Engineer: The target is a HicA family toxin from a toxin-antitoxin system, with this sequence: MKYSELEKKLKEFGCFDTGKQVNGHPLWFSPITEKRFKMSNHKSKEVATGTLKSILKDAGINNN

The starting binder is an antibody Fv: VH: EVQLVQSGAEVKKPGESLKISCKGSGYTSEYLRIGWVRQMPGKGLEWMGDIFLDFEYEYYSEKFKVQVTISADKSISTAYLQWSSLKASDTAMYYCARYEPGGTGGMDYWGQGTLVTVSS VL: DIVMTQTPLSLSVTPGQPASISCRSSQSLVLSDGRTRLHWYLQKPGQSPQLLIYEASNRYEGVPDRFSGSGSGTDFTLKISRVEAEDVGVYYCMQSLRVPLTFGQGTKVEIK

Predicted complex (target, then binder):
């Protein structure tokens, strides 16, 4: 799954890009968990499996 | 005590602009998320969109995104719903509602509603 | 969009009798951790909606225990064990899983 595809999925569940960055990574927010999590500016890059699991967990959108 | 107080009823003509307000009080302002809900006369509830006041980030229903603007002034805990050019089909009751803390997605407090009447 | 379908659309109940309202979603509303993004509201005549049940089965604070919610996946039920005169109004289910958020059509409950 590419970061662009992940962004679409996150937006469907109400997550959004806060407009802030941490160490060059865009910071996103999930209203489900009320957590912030890092995404990537490299939209066409594949998301590593461990990173994808961590992001989905932080967002409250498990793929299992 | 949590309260959402909306601006008063409006009687307008087609083509006029309008901005209605929803002021919150009696709660912490962390993660304040306000939704707007339309109810046409004799009809059900329709979600129009949300705003996260601290982020000033808004979501729109596709149906409404070109018809209205949702905005906020977080310094006074107030959300706004605004039309640049009203139509007769905009005649409805408009509610604002707060989402529960903790990310449930339930709307636990509702404003009293603002009746907007648009007629020639 | 997730379509929410309520049945019946109208219900006439003798005071003290039970009532049951069904809500069906076009997609599952359950996250993989078991949380359900389904809520029930009551709009009494001339009033704003009020939250009754959140996350399918949890009564909101101050809601009488004659109201209960159940269901999972795509099929949900709101039950009123003994309908009282103050329970008259229109009941709505709503999903909060996916944008756009969507309501059912409403179920009008009347006393006969």
């Amino acid at each position: 799954m590419k970061y662009s595809e992940l962004e679409k999925k996150l937006k469907e569940f109400g997550c959004f890009d806060t407009g802030k960055q941490v160490n060059g990574h865009p910071l996103w927010f999930s209203p489900i968990t009320e957590k912030r999590f890092k995404m990537s500016n490299h939209k066409s890059k594949e998301v590593a499996t461990g990173t994808l699991k961590s992001i989905l967990k932080d967002a409250g959108i498990n793929n299992n | 005590e949590v309260q959402l107080v909306q601006s008063g009823a409006e009687v307008k003509k087609p083509g006029e602009s309008l901005k209605i307000s929803c002021k919150g009080s009696g709660y912490t302002s962390e993660y304040l998320r306000i939704g707007w809900v339309r109810q046409m006369p004799g009809k059900g509830l329709e979600w129009m969109g949300d705003i996260f006041l601290d982020f000033e980030y808004e979501y729109y229903s596709e149906k409404f995104k070109v018809q209205v603007t949702i905005s906020a002034d977080k310094s006074i805990s107030t959300a706004y719903l605004q039309w640049s050019s009203l139509k007769a089909s905009d005649t409805a009751m408009y509610y604002c509602a707060r989402y529960e803390p903790g990310g449930t997605g339930g709307m636990d407090y509702w404003g009293q509603g603002t009746l907007v009447t648009v007629s020639s | 969009d997730i379509v929410m379908t309520q049945t019946p659309l109208s219900l006439s109940v003798t005071p003290g009798q039970p009532a049951s309202i069904s809500c069906r979603s076009s997609q599952s509303l359950v996250l993989s951790d078991g949380r359900t993004r389904l809520h029930w509201y009551l709009q009494k005549p001339g009033q704003s909606p009020q939250l009754l049940i959140y996350e399918a089965s949890n009564r909101y604070e101050g809601v009488p225990d004659r109201f209960s919610g159940s269901g999972s996946g795509t099929d949900f039920t709101l039950k009123i064990s003994r309908v009282e005169a103050e329970d008259v109004g229109v009941y709505y289910c709503m999903q909060s899983l996916r944008v756009p958020l969507t309501f059912g059509q409403g179920t009008k409950v009347e006393i006969k």

Where on the target does it sit?

Analyst: The site spans helical residues Glu12 and Phe13, strand residues Phe29 and Glu34, and loops carrying Gly14, Phe16, Pro31, Ile32 and Asn62. Target residues have no prefix, while H: and L: mark the binder's heavy and light chains, each numbered sequentially rather than by an antibody scheme. Every structure and outcome here is a computational prediction, not an assay result.

Engineer: Does H:Gly102 to His make the binder stick better?

Analyst: No, predicted binding is far worse. The glycine, in CDR-H3, hydrogen-bonds to Glu34 through its backbone, and with histidine the complex cannot be placed reliably. The loop may need glycine's small size or backbone freedom here.

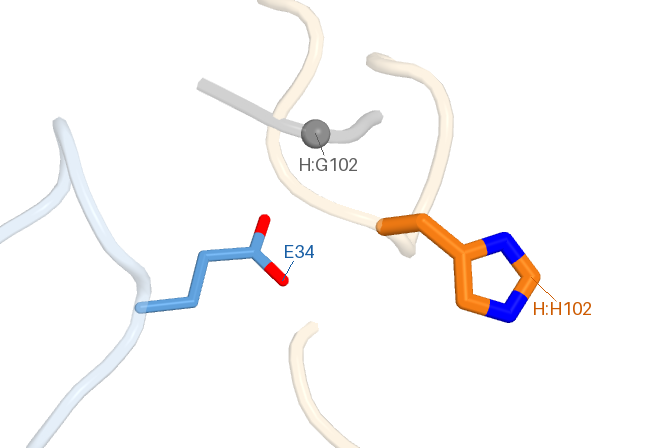
H:Gly102 to His is shown near Glu34, with the old residue gray, the new one orange and the target blue. These views use one predicted model apiece and draw its polar contacts as dashes; the text counts only contacts that most of the models share.

Engineer: Does binding survive L:Arg37 to Ile intact?

Analyst: Yes, it is predicted to stay about the same. This CDR-L1 arginine only grazes Ile32, and isoleucine makes no lasting contact. H:Tyr59 loses its hydrogen bond to the Cys15 backbone, apparently at little cost. The starting design remains the baseline, meaning the best so far.

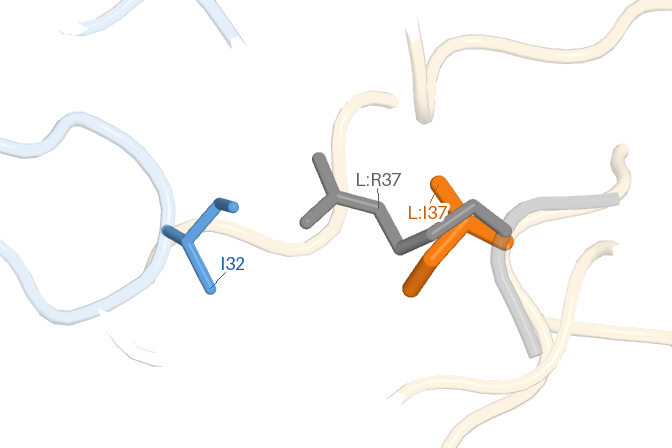
L:Arg37 to Ile is shown with target Ile32.

Engineer: Would ordering H:Tyr31 to Ser with L:Val99 to Ile give me a better binder?

Analyst: Yes, a better one by prediction, and it becomes the baseline. In CDR-H1, serine gives up the tyrosine's packing on Phe29. In CDR-L3, isoleucine rests against Pro31, whereas valine made a backbone hydrogen bond with Glu12.

The pose shifts. H:Arg33 gains a salt bridge with Glu34 and a hydrogen bond to the Pro31 backbone, and H:Phe52 trades Phe16 for Phe29. These gains may outweigh the lost bonds, which include H:Gly102 to Glu34, but neither replacement can take the credit alone.

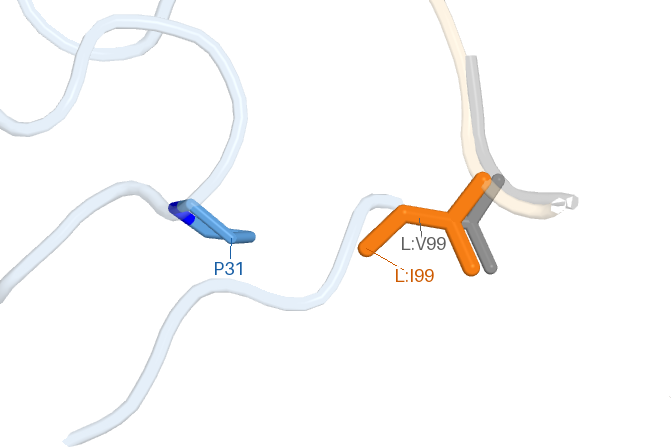
L:Val99 to Ile is shown with target Pro31, the old binder laid onto the new pose.

Engineer: If I skip the design with H:Phe52 to Asn, H:Tyr57 to Phe and L:Ser96 to Phe, do I miss a better binder?

Analyst: No, computed binding declines sharply. H:Phe52, in CDR-H2, lies against Phe29, Pro31 and Glu34, while asparagine hardly reaches Phe29. H:Phe57 keeps the contact with Phe16, and L:Phe96 stays marginal, like the serine. Losing the aromatic packing is a plausible cause, though this design does not isolate it.

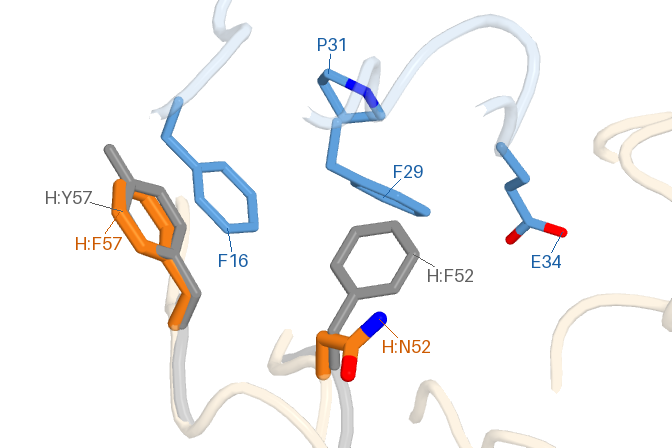
H:Phe52 to Asn and H:Tyr57 to Phe are shown with target Phe16, Phe29, Pro31 and Glu34.

Engineer: Is complex formation favoured or disfavoured by H:Tyr99 to Thr with H:Gly103 to Asn?

Analyst: Disfavoured, in the prediction. Tyrosine and threonine both merely brush Glu34, and asparagine loses the glycine's faint contact with Ile32, Thr33 and Glu34. Such small changes in CDR-H3 contacts do not explain the decline.

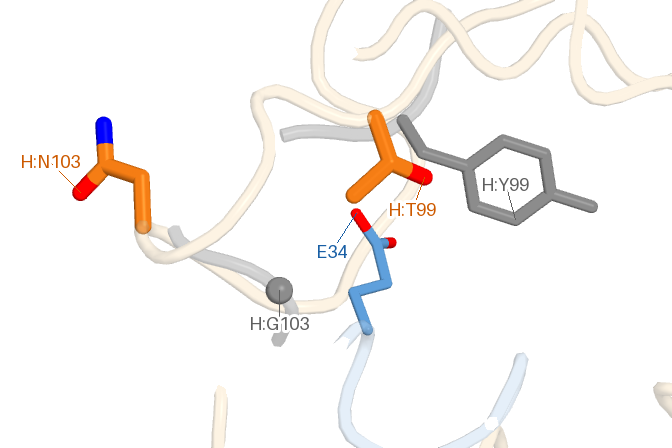
H:Gly103 to Asn and H:Tyr99 to Thr are shown with target Glu34, the old binder laid onto the new pose.

Engineer: Tell me whether L:Arg37 to Val binds better or worse than the baseline.

Analyst: Worse, as modelled. Arginine only skims Ile32 and Thr33, and valine has no stable contact, but the pose shifts. H:Arg33 loses its bonds to Pro31 and Glu34, and H:Phe52 leaves Glu34 for Phe16, while H:Gly102 regains Glu34 and L:Leu31 meets Ile32. Since isoleucine is tolerated here in the starting design, the cost may come from this rearrangement rather than a need for arginine.

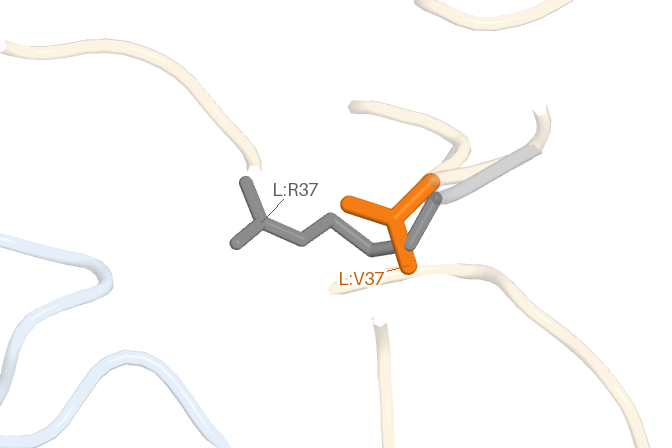
L:Arg37 to Val is shown with the old binder laid onto the new pose and no target residue close enough to draw.

Engineer: Does H:Pro101 to Lys improve the binder's hold?

Analyst: No, predicted binding stays roughly where it is, and the baseline stands. Neither residue makes steady contact with the target, which probably explains why the added charge matters so little.

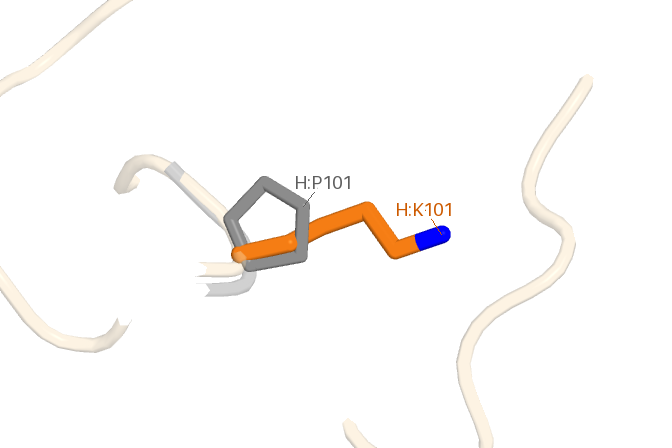
H:Pro101 to Lys is shown with no target residue close enough to draw.

Engineer: Does binding survive H:Phe55 to Tyr, H:Gly103 to Leu and L:Arg98 to Lys together?

Analyst: No, it is predicted to weaken. H:Tyr55 keeps the packing on Phe16, Thr18 and Phe29, while H:Leu103 loses the glycine's light contacts. L:Lys98 stays on Phe13 and forms a salt bridge with Glu12, but lacks arginine's contact with Ile32 and hydrogen bond to the Gly60 backbone. The pose shifts, breaking the H:Arg33 salt bridge and taking L:Ile99 off Pro31. No one replacement can be singled out.

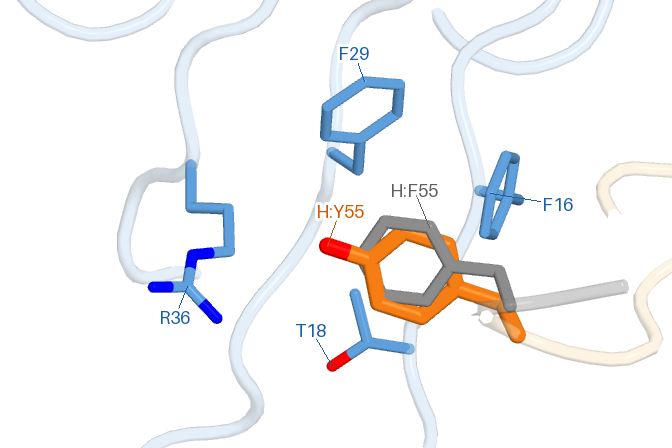
H:Phe55 to Tyr is shown with target Phe16, Thr18, Phe29 and Arg36.

Engineer: Would L:Arg98 to Phe alone give me a better binder than I have now?

Analyst: No, a worse one is expected. The ring still meets Phe13, but loses Ile32 and cannot donate a hydrogen bond to Gly60. H:Arg33 and H:Phe52 also lose their interactions with Glu34, and L:Ile99 leaves Pro31. The position seems to suit arginine's combination of a long packing stem and a polar tip.

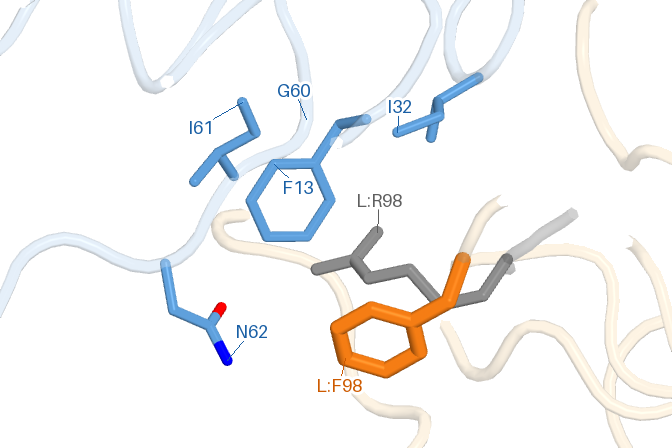
L:Arg98 to Phe is shown with target Phe13, Ile32, Gly60, Ile61 and Asn62.

Engineer: If I skip the design with H:Tyr59 to Leu, L:Arg37 to Gln and L:Ser96 to Val, do I miss a better binder?

Analyst: Yes, it is predicted to bind better, and all three replacements enter the baseline. H:Leu59 still packs against Gly14, without the tyrosine's hydrogen bond to that backbone or its Pro31 contact. Both light-chain positions lose their slight touch on the target.

The pose shifts, so that H:Phe52 regains Phe16, H:Phe55 reaches Arg36 and H:Gly102 bonds to Glu34 again, while H:Arg33 loses its bonds. The weaker L:Arg37 to Val design rearranges similarly, so these contacts do not fully explain the gain.

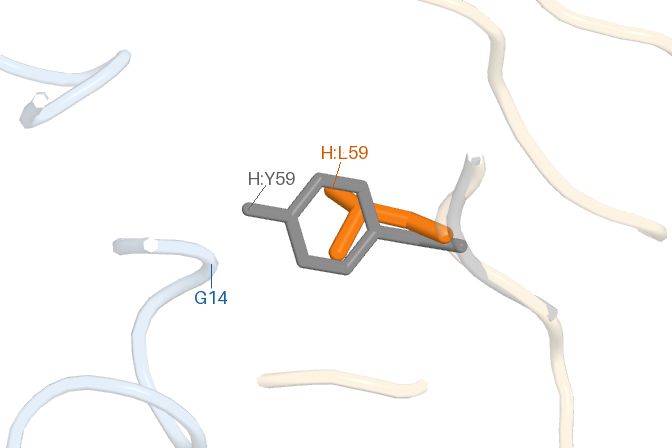
H:Tyr59 to Leu is shown with target Gly14, the old binder laid onto the new pose.

Engineer: Do H:Arg33 to Leu and L:Arg98 to Tyr together favour or disfavour the complex?

Analyst: They strongly disfavour it in the prediction, and no reliable pose emerges. In this baseline H:Arg33 only grazes Pro31, whereas L:Arg98 pairs with Glu12 and lies against Phe13. Removing that salt bridge may contribute, but the two replacements cannot be separated.

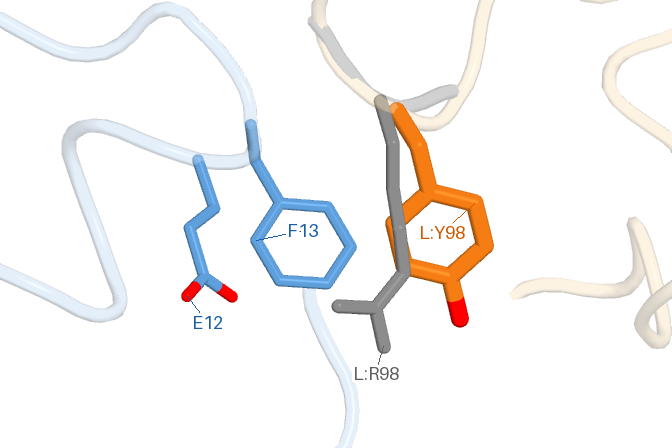
L:Arg98 to Tyr is shown with target Glu12 and Phe13, the variant laid onto the earlier design's pose.

Engineer: Does H:Phe52 to Tyr with L:Arg98 to His leave binding better or worse?

Analyst: Far worse, as computed. Tyrosine covers Phe16, Phe29 and Pro31 as phenylalanine does, and histidine keeps Phe13 but loses the Glu12 salt bridge. Being shorter and mostly neutral, histidine is probably a poor substitute, though the tyrosine hydroxyl could also carry a cost.

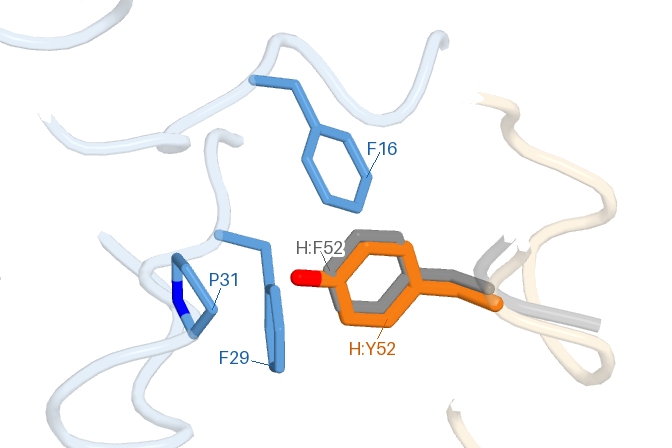
H:Phe52 to Tyr is shown with target Phe16, Phe29 and Pro31.

Engineer: Does L:Leu31 to Ile make the binder stick better?

Analyst: Yes, predicted binding improves greatly, and this becomes the baseline. Both side chains pack against Ile32. The change appears next door, where L:Ser32 gives up packing on Asn62, settles against Gly60 and forms a backbone-to-backbone hydrogen bond with it. Isoleucine branches closer to the main chain, which may hold CDR-L1 in a shape that fits this target loop.

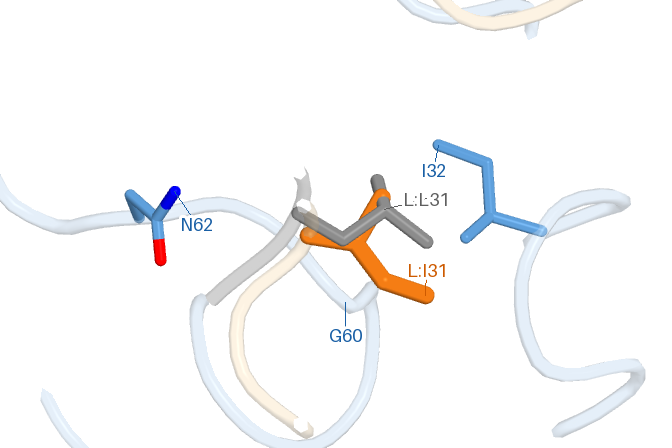
L:Leu31 to Ile is shown with target Ile32, Gly60 and Asn62.

Engineer: Does binding survive H:Phe52 to Leu intact?

Analyst: No, it weakens greatly in the model. Leucine retains Phe16 and Phe29 but misses Pro31. Hydrogen bonds from L:Ser32 to Asn62 and from L:Arg35 to the Ile32 backbone also disappear. Hydrophobicity alone seems insufficient, and a broad, flat ring may be needed to span the patch.

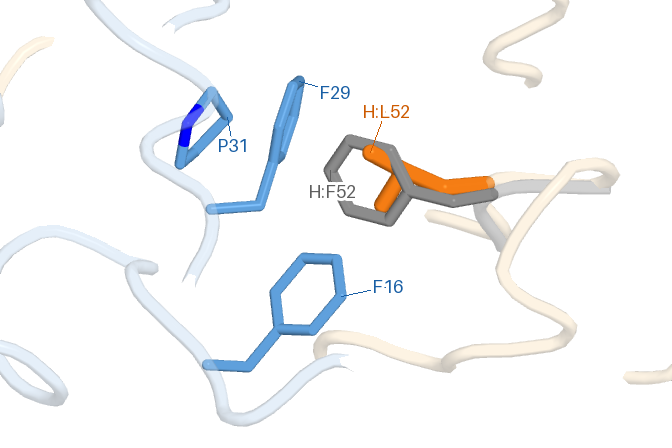
H:Phe52 to Leu is shown with target Phe16, Phe29 and Pro31.

Engineer: Would ordering H:Pro101 to Ala, L:Ser32 to Gly and L:Leu97 to Gly together give me a better binder?

Analyst: No, a worse one is predicted. Alanine loses proline's faint contact with Glu34. L:Gly32 keeps the backbone bond with Gly60, but not the packing there or the bond to Asn62, and L:Gly97 gives up Phe13. H:Arg33 regains its bonds, yet H:Phe52, H:Phe55 and H:Leu59 all lose some packing. The glycines may leave too little surface against the target and loosen their loops.

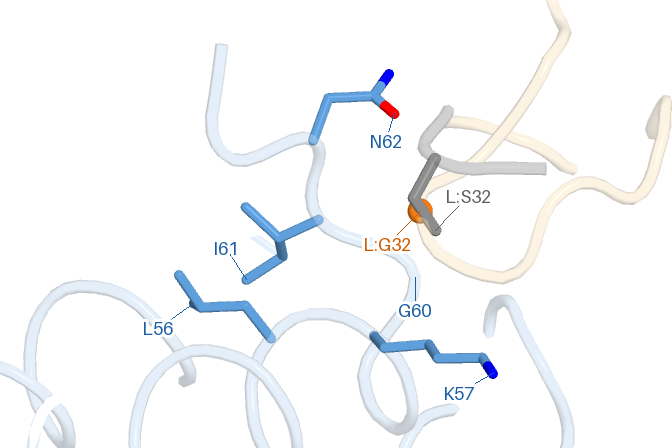
L:Ser32 to Gly is shown with target Leu56, Lys57, Gly60, Ile61 and Asn62.

Engineer: If I skip the design with H:Tyr57 to Phe, H:Gly103 to Tyr and L:Ile31 to His, do I miss a better binder?

Analyst: No, modelled binding falls steeply. H:Phe57 keeps Phe16, while H:Tyr103 trades the glycine's backbone bond to Glu34 for packing on Thr33. L:His31 keeps Ile32 and itself bonds to the Gly60 backbone, but L:Ser32 loses its bond there and L:Arg35 its bond to Ile32. Disturbing either CDR-H3 or CDR-L1 could account for the fall.

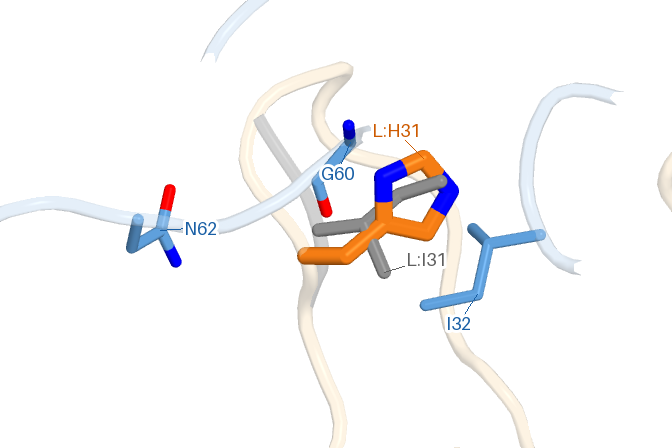
L:Ile31 to His is shown with target Ile32, Gly60 and Asn62.

Engineer: Is complex formation favoured or disfavoured by H:Pro101 to Ala alone?

Analyst: Neither; it is predicted to be about the same, so the baseline stands. Both residues barely reach Glu34. This suggests that the earlier decline in the design containing this alanine owes more to its light-chain glycines.

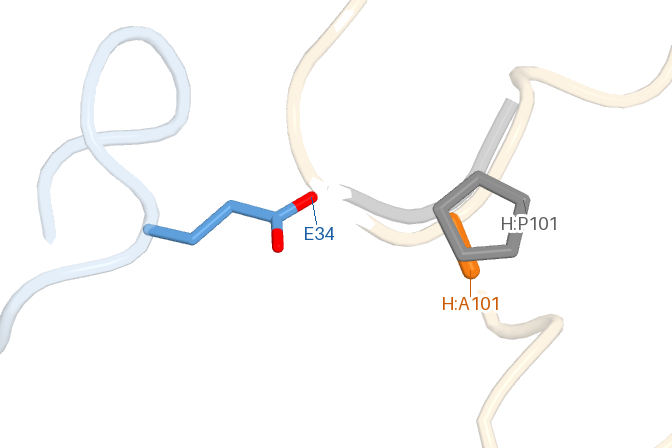
H:Pro101 to Ala is shown with target Glu34.

Engineer: Which design is best overall?

Analyst: The one carrying H:Tyr31 to Ser, H:Tyr59 to Leu, L:Leu31 to Ile, L:Arg37 to Gln, L:Ser96 to Val and L:Val99 to Ile. It is predicted to bind far better than the start, with a confidently modelled interface. Its sequence is: VH: EVQLVQSGAEVKKPGESLKISCKGSGYTSESLRIGWVRQMPGKGLEWMGDIFLDFEYELYSEKFKVQVTISADKSISTAYLQWSSLKASDTAMYYCARYEPGGTGGMDYWGQGTLVTVSS VL: DIVMTQTPLSLSVTPGQPASISCRSSQSLVISDGRTQLHWYLQKPGQSPQLLIYEASNRYEGVPDRFSGSGSGTDFTLKISRVEAEDVGVYYCMQVLRIPLTFGQGTKVEIK

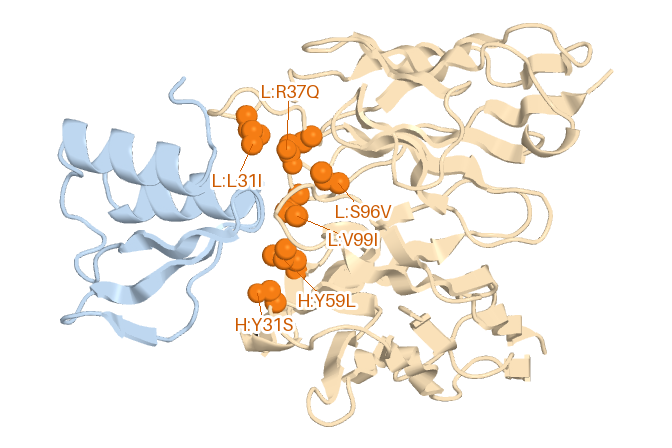
The whole final complex is shown with the target pale blue, the binder pale orange and side chains that differ from the start as orange spheres.

Engineer: What does this target want from a binder?

Analyst: The predictions favour an aromatic CDR-H2 face over Phe16, Phe29 and Pro31. The evidence is clearest for H:Phe52, with H:Phe55 and H:Tyr57 packing alongside it. In CDR-L1 they favour beta-branched L:Ile31 against Ile32, with L:Ser32 bonding to Gly60 and Asn62 and L:Arg35 to the Ile32 backbone. In CDR-L3, the long, positive L:Arg98 meets both Glu12 and Phe13, flanked by nonpolar L:Leu97 and L:Ile99. In CDR-H3, H:Gly102 and H:Gly103 offer their backbones to Glu34.

The predictions argue against removing the H:Phe52 ring, replacing L:Arg98, or adding bulk at H:Gly102. Enlarging H:Gly103 and trimming light-chain contacts to glycine also look unfavourable, though that evidence comes only from combined replacements. H:Pro101, at the fringe of the interface, accepts lysine or alanine with no predicted gain.